# Mutating a nanobody against a GAF domain-containing protein

The target, a GAF domain-containing protein from Acidobacteriota, or possibly one domain of it: MATPATSLAELAGACTKEGLTPLNGEKLAHLMAKQFKLQEDEVAILRIEETKLIFVYPMKLHDVGYIPVNATSSVAGRTAASKKPEVINNFAQTRHVSVFESVDLTGAHAPLGGEKHEHPIIQKLMSAPVVKDNKVAGVVQVCRKGLTGPSAGVDFTPADLQKLVSACGDIAKCF

The starting binder, a nanobody of 113 residues: EVQLVESGGGVVQPGGSLRLSCVASRIILSEVDTAWYRQTPGNQRDWLATIDDEGKAFYADSVKGRFTVSRDNAKNTVYLQMNSLRPEDTALYYCRDDDNEYWGQGTLVTVSS

Predicted starting complex, target first:
């Protein structure tokens, strides 16, 4: 029998035995997308290896490269470096490159950075650390993509960020 | 013709309590995230508390432990119980449907001796 839809905590409990495999990362990401009413390509899960962040989800990005942990070069990197979650509702108006956006491998010839494209780009972003034993074990990012800020939907709220932080706590045991 | 109507504001002494109500029409509050914000003159609206569609409550650090958000689904009403009020809680208080970004008109709370 297929397992019915579960909470992140229940799914993370099952994942603790197997660890954060690509399949388990996908299951977690899809459940997060459903809970935040987002598309499956609007979620990223990264795990930390020493000073690097490696994509667990989307799986396509796992072998493309890594994101360094530092305060200056990326949102994901500074989330890991600072342990501070954040909301950016005007993301496309910054020139900071998100690896999550810039390595879209769907076959579109999207330029790097915040240039306008014929396909949706990240307009709004939340980034939160996965903290285990007072150490950063990973980063989760969720976003809203659109051709423009308004077309991407509503802004993320402070409560949305608290929900993401809570979700990161629920899944920390898989890291 | 979506409407959110706040009520229950007034003048109260420091240490006192008030309960604010937000009654909605043409929106079912049990299906959306409903939030309370407040605003003082010249400042941005500050988020205070949210109750989500599953009934889970979230609070800003500045009010946690003093304010409680709740919902009565039968009355399509969200409440903000405010206890241990301080002069800095003086503000115009707004109810908001966070999923659709609709605001109420606000109700004034004044905390002074």

Residues are numbered sequentially along each chain, without an antibody numbering scheme. All structures here are modeled, so every effect on binding is a prediction.

The target site combines helical residues (Pro158, Ala159, Asp160, Gln162, Lys163 and Ser166) with loop residues (Lys37, Val154, Asp155 and Thr157). The nanobody meets the helix with framework Trp47 and with Thr50, Asp52, Phe58 and Tyr59 of CDR2, while CDR3 reaches the preceding loop. Its Asp33 and Asp52 form salt bridges with target Lys163, and its Asp53 and Asp99 with target Lys37.

Each candidate adds one mutation to the running best, initially the starting binder, and is compared with it.

## Glutamine in place of Arg96

With glutamine in place of Arg96, the nanobody is far less likely to bind, by the model. This CDR3 arginine only grazes target Thr157, yet the candidate has no reliable binding pose. So little contact cannot explain the loss; arginine may instead support the neighboring acidic loop.

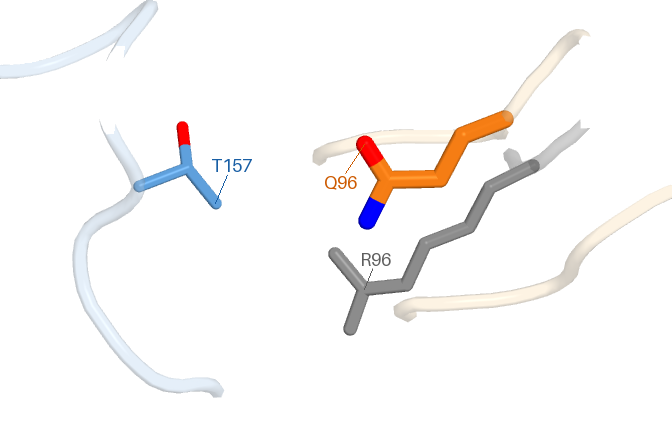
Glutamine in place of Arg96 near target Thr157, with the old side chain gray, the new one orange and target residues blue. Each close-up shows one of several predicted models, with close polar atoms joined by dashes; some don't hold up in repeat predictions, and the text doesn't count them.

## Tyrosine in place of Asp99

Tyrosine in place of Asp99, also in CDR3, is predicted to weaken binding. The aspartate's salt bridge to target Lys37 gives way to a hydrogen bond with the same lysine. Charge and size change together, and the bulky ring may be a poor fit here.

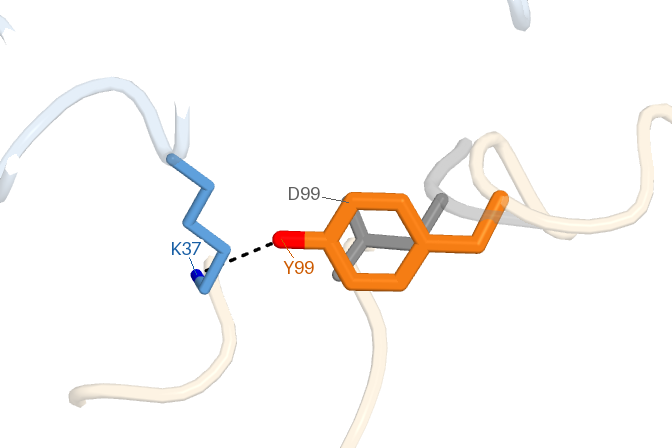
Tyrosine in place of Asp99, with target Lys37.

## Leucine in place of Phe58

Predicted affinity decreases with leucine in place of Phe58. The CDR2 phenylalanine lies against target Ala159, Gln162 and Lys163. Leucine keeps Ala159 and Lys163 but misses Gln162, and binder Asp52 loses its salt bridge to Lys163. A broad, flat ring seems to cover this helix better than a branched side chain.

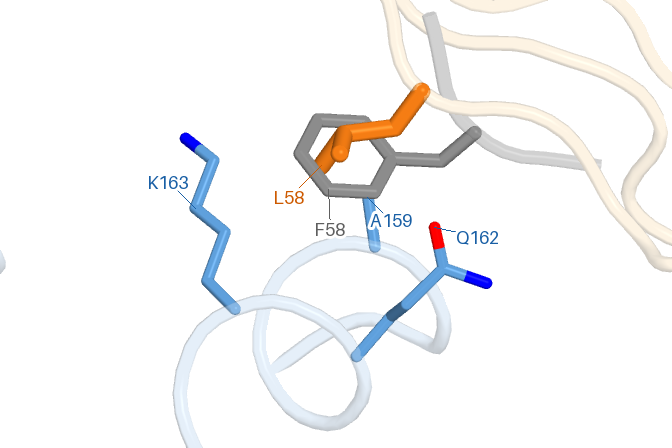
Leucine in place of Phe58, with target Ala159, Gln162 and Lys163.

## Proline in place of Asp53

Proline in place of Asp53 is predicted to weaken binding greatly. The aspartate pairs with target Lys37, whereas the candidate finds no convincing position on the target. Proline removes the charge and restricts the CDR2 backbone, and either effect could be responsible.

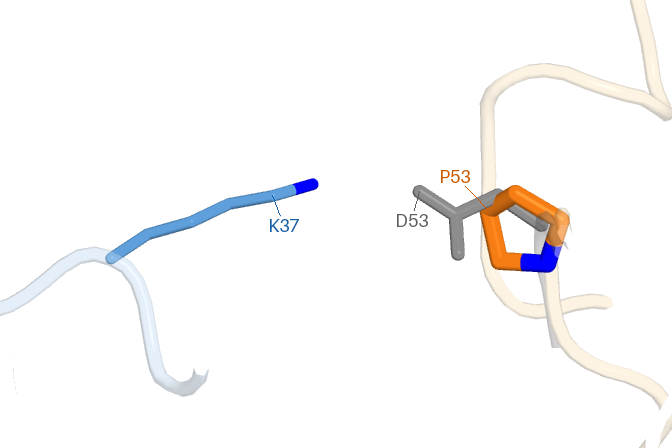
Proline in place of Asp53, overlaid on the earlier pose, with target Lys37.

## Tyrosine in place of Asp52

Predicted affinity increases with tyrosine in place of Asp52, and this candidate becomes the running best. The CDR2 aspartate rests against target Lys163 and forms a salt bridge with it. Tyrosine still lies against Lys163, but also contacts Ala159 and makes hydrogen bonds to the Asp160 side chain and the backbone of Ala159 and Asp160. A ring tipped with a hydroxyl plausibly suits this mix of nonpolar surface and polar groups.

Nearby contacts shift too. Binder Asp33 switches its salt bridge from target Lys163 to Lys37, and binder Glu54 now pairs with Lys163. Binder Phe58 loses contact with target Ala159, as does binder Asp98 with target Thr157.

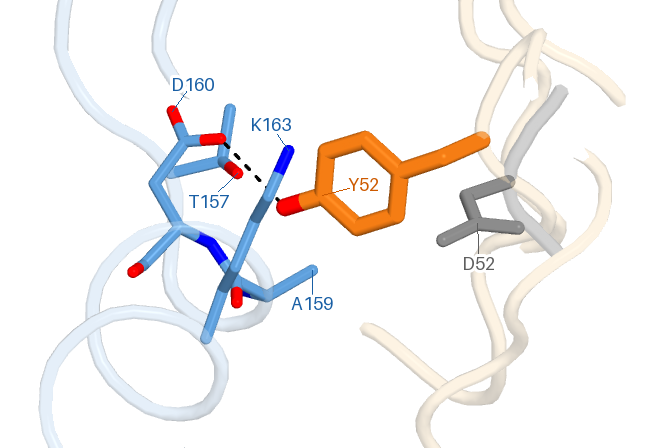
Tyrosine in place of Asp52, with target Thr157, Ala159, Asp160 and Lys163.

## Methionine in place of Thr50

Methionine in place of Thr50 makes the nanobody much less likely to bind, by the model. The CDR2 threonine sits against target Ala159, and with methionine no dependable pose emerges. There may be too little room for a longer side chain.

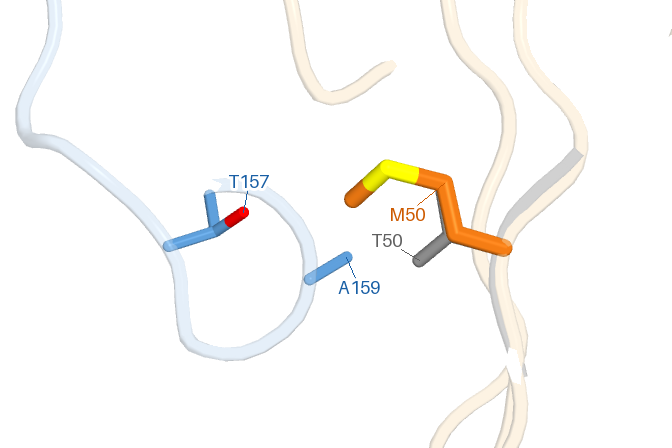
Methionine in place of Thr50, overlaid on the earlier pose, with target Thr157 and Ala159.

## Tyrosine in place of Asp99, alongside Tyr52

Tested with Tyr52 present, tyrosine in place of Asp99 again lowers predicted affinity. The salt bridge to target Lys37 disappears, and this time the ring only brushes target Val154, although binder Asp98 regains contact with target Thr157. The large side chain appears to offer little in either setting.

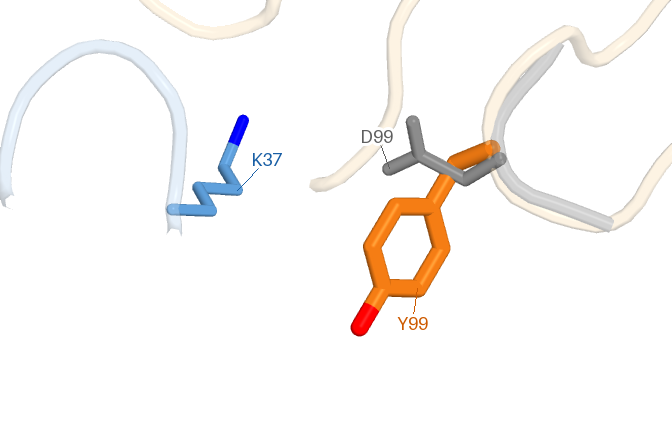
Tyrosine in place of Asp99 in the Tyr52 design, with target Lys37.

## Histidine in place of Phe58

Predicted affinity decreases sharply with histidine in place of Phe58. In the running best, phenylalanine covers target Gln162 and Lys163, but the candidate cannot be placed with confidence. Histidine is aromatic too, though smaller and more polar, which suggests that a ring alone is not enough.

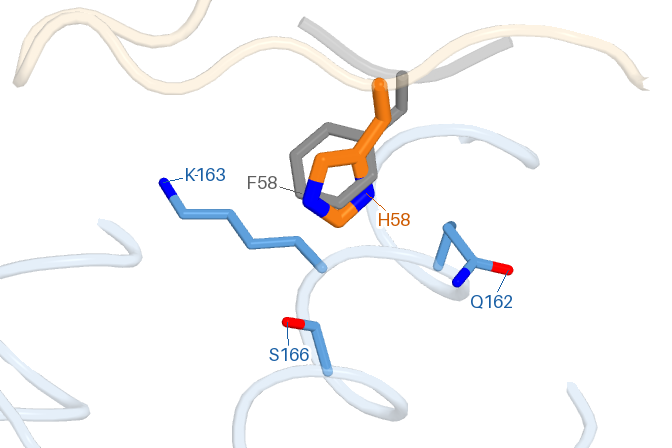
Histidine in place of Phe58, with target Gln162, Lys163 and Ser166.

## Aspartate in place of Glu101

Aspartate in place of Glu101 leaves predicted affinity essentially unchanged, so the running best keeps glutamate. Shortening this CDR3 side chain reduces its packing against target Val154 to a light touch, while binder Asp99 gains packing against target Lys37. These changes may offset each other, or both may matter little.

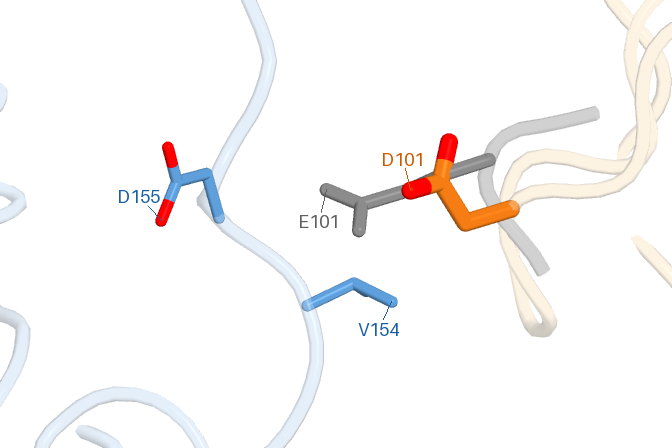
Aspartate in place of Glu101, with target Val154 and Asp155.

## Phenylalanine in place of Arg96

Phenylalanine in place of Arg96 is predicted to weaken binding severely, and no reliable pose results. Arginine's faint contact with target Thr157 again offers no explanation. Since neither a polar amide nor a nonpolar ring substitutes for it, its charge or shape may help organize CDR3.

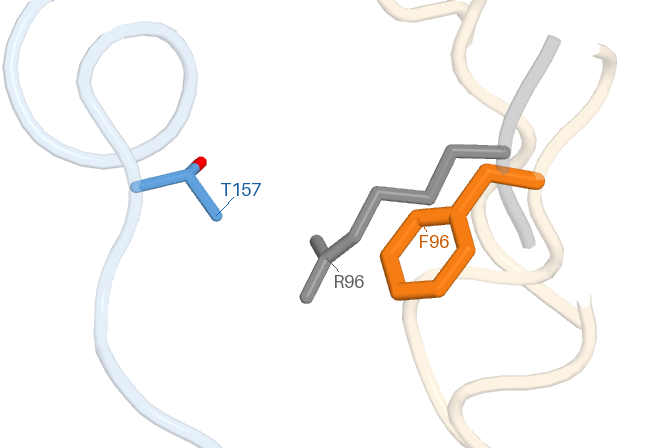
Phenylalanine in place of Arg96, with target Thr157.

## Lysine in place of Tyr52

The nanobody is far less likely to bind, by the model, with lysine in place of Tyr52. Tyrosine packs against target Ala159 and Lys163 and hydrogen-bonds to Ala159 and Asp160, whereas the candidate has no trustworthy pose. Lysine could in principle pair with Asp160, but it lacks the ring and may be repelled by Lys163.

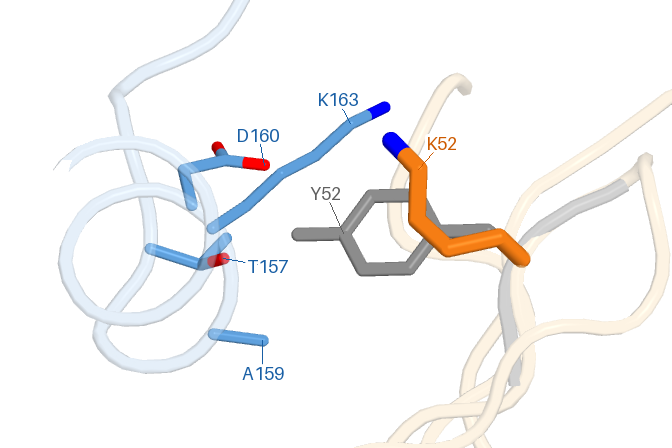
Lysine in place of Tyr52, overlaid on the earlier pose, with target Thr157, Ala159, Asp160 and Lys163.

## Phenylalanine in place of Thr50

Phenylalanine in place of Thr50 brings a large decrease in predicted affinity. Threonine's contact with target Ala159 is again exchanged for an uncertain pose. A flexible methionine and a rigid ring fare alike, supporting the inference that space here is tight.

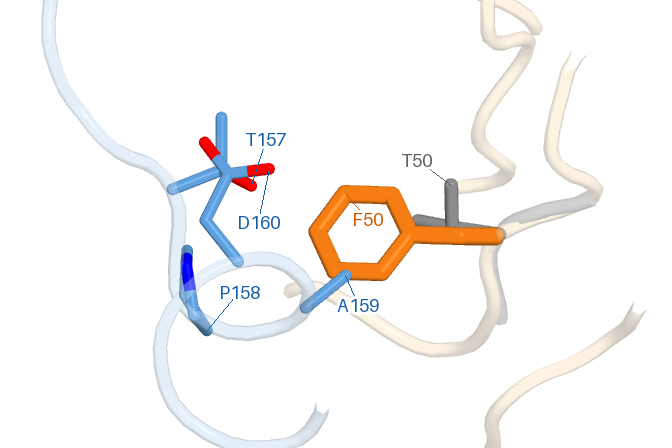
Phenylalanine in place of Thr50, overlaid on the earlier pose, with target Thr157, Pro158, Ala159 and Asp160.

## Asparagine in place of Phe58

Asparagine in place of Phe58 is predicted to weaken binding. The nanobody adopts a different pose. Where phenylalanine lies against target Gln162 and Lys163, asparagine contacts target Gln39 and Glu40 and hydrogen-bonds to the backbone of Leu38 and Glu40. These new bonds belong to another arrangement, suggesting that the ring helps hold the original one.

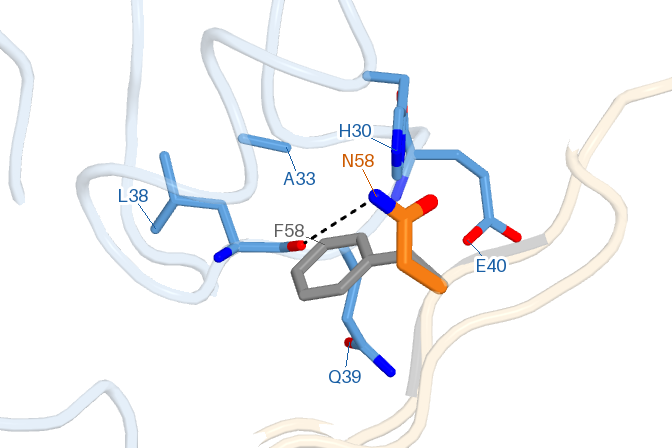
Asparagine in place of Phe58, with the old binder overlaid on the new pose, near target His30, Ala33, Leu38, Gln39 and Glu40.

## Glutamate in place of Phe58

With glutamate in place of Phe58, predicted affinity decreases steeply. The ring that covers target Gln162 and Lys163 is gone, and no credible pose remains. An acid might seem a natural partner for Lys163, but the substitutions at this position together suggest that broad nonpolar contact matters more.

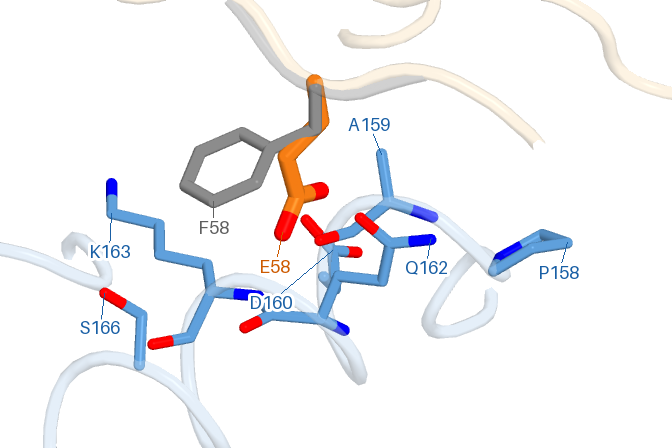
Glutamate in place of Phe58, overlaid on the earlier pose, with target Pro158, Ala159, Asp160, Gln162, Lys163 and Ser166.

## Histidine in place of Asp33

Histidine in place of Asp33 leaves the nanobody less likely to bind, by the model. This CDR1 aspartate forms a salt bridge with target Lys37 but also sits near the like-charged target Asp160. Histidine relieves that repulsion, yet scarcely reaches Lys37. The lost pairing or the bulkier ring may outweigh the relief.

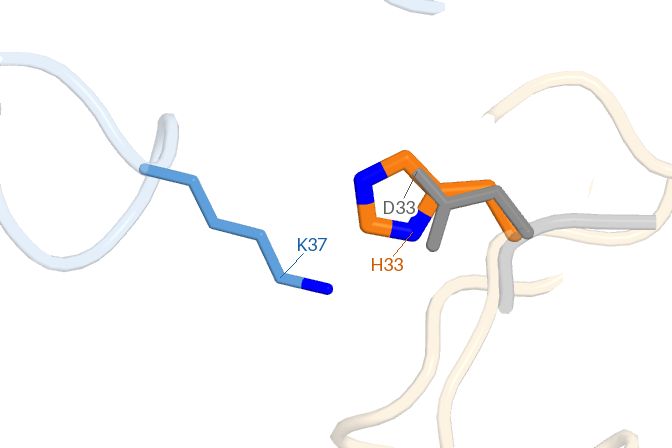
Histidine in place of Asp33, with target Lys37.

## Asparagine in place of Asp99

Asparagine in place of Asp99 is predicted to strengthen binding, and this candidate becomes the running best. The salt bridge to target Lys37 is lost, and asparagine only skims target Val154. Binder Asp98 regains contact with target Thr157, while binder Asp33 no longer pairs with Lys37 or lies close to target Asp160.

The contacts do not fully explain the gain, since tyrosine here also restores the Asp98 contact. Asparagine may ease the crowding of negative charges in CDR3 while keeping aspartate's compact shape.

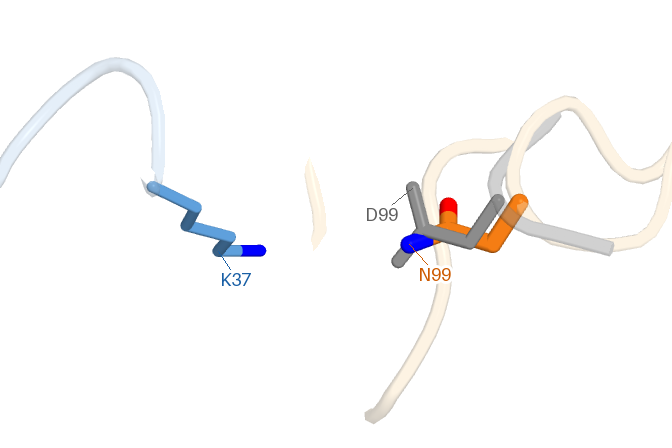
Asparagine in place of Asp99, with target Lys37.

## The final design

The best design overall carries tyrosine in place of Asp52 and asparagine in place of Asp99: EVQLVESGGGVVQPGGSLRLSCVASRIILSEVDTAWYRQTPGNQRDWLATIYDEGKAFYADSVKGRFTVSRDNAKNTVYLQMNSLRPEDTALYYCRDDNNEYWGQGTLVTVSS

It is far more likely to bind than the starting nanobody, by the model, although confidence in its interface is only moderate.

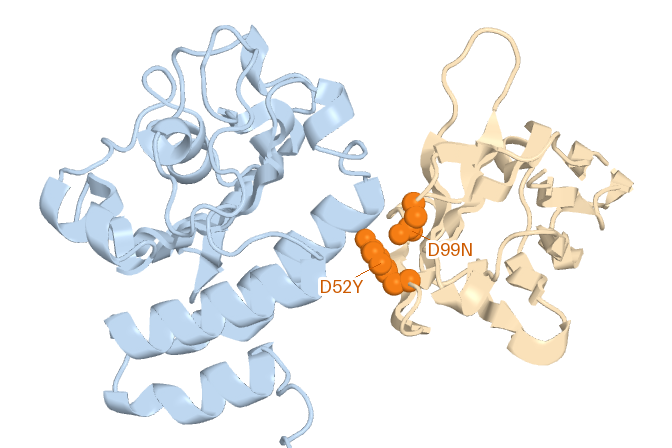
The final complex, with the target pale blue, the binder pale orange and the mutated side chains as orange spheres.

## What this target wants from a binder

The predictions favor close coverage of the target helix from Pro158 to Lys163. Binder Tyr52 supplies both packing and hydrogen bonds there. Position 58 does best with phenylalanine's large nonpolar ring against Gln162 and Lys163, and position 50 with a small side chain, threonine, against Ala159. Binder Trp47 lies against Pro158, Ala159 and Gln162, and Tyr59 makes a backbone hydrogen bond to Gln162, though neither is tested by mutation.

Around the helix, the predictions favor keeping binder Asp53, paired with target Lys37, and a compact, neutral amide at position 99. Binder Asp98 and Glu101 meet target Thr157 and Val154, and either acid serves at position 101. Arg96 and Asp33 outperform their tested replacements despite having little direct contact in the final model.

The changes to avoid, by these predictions, are bulk at 50 or 99, lysine at 52, proline at 53, and smaller or polar residues at 58. Salt bridges alone are a poor guide, since both retained mutations give one up while predicted affinity increases.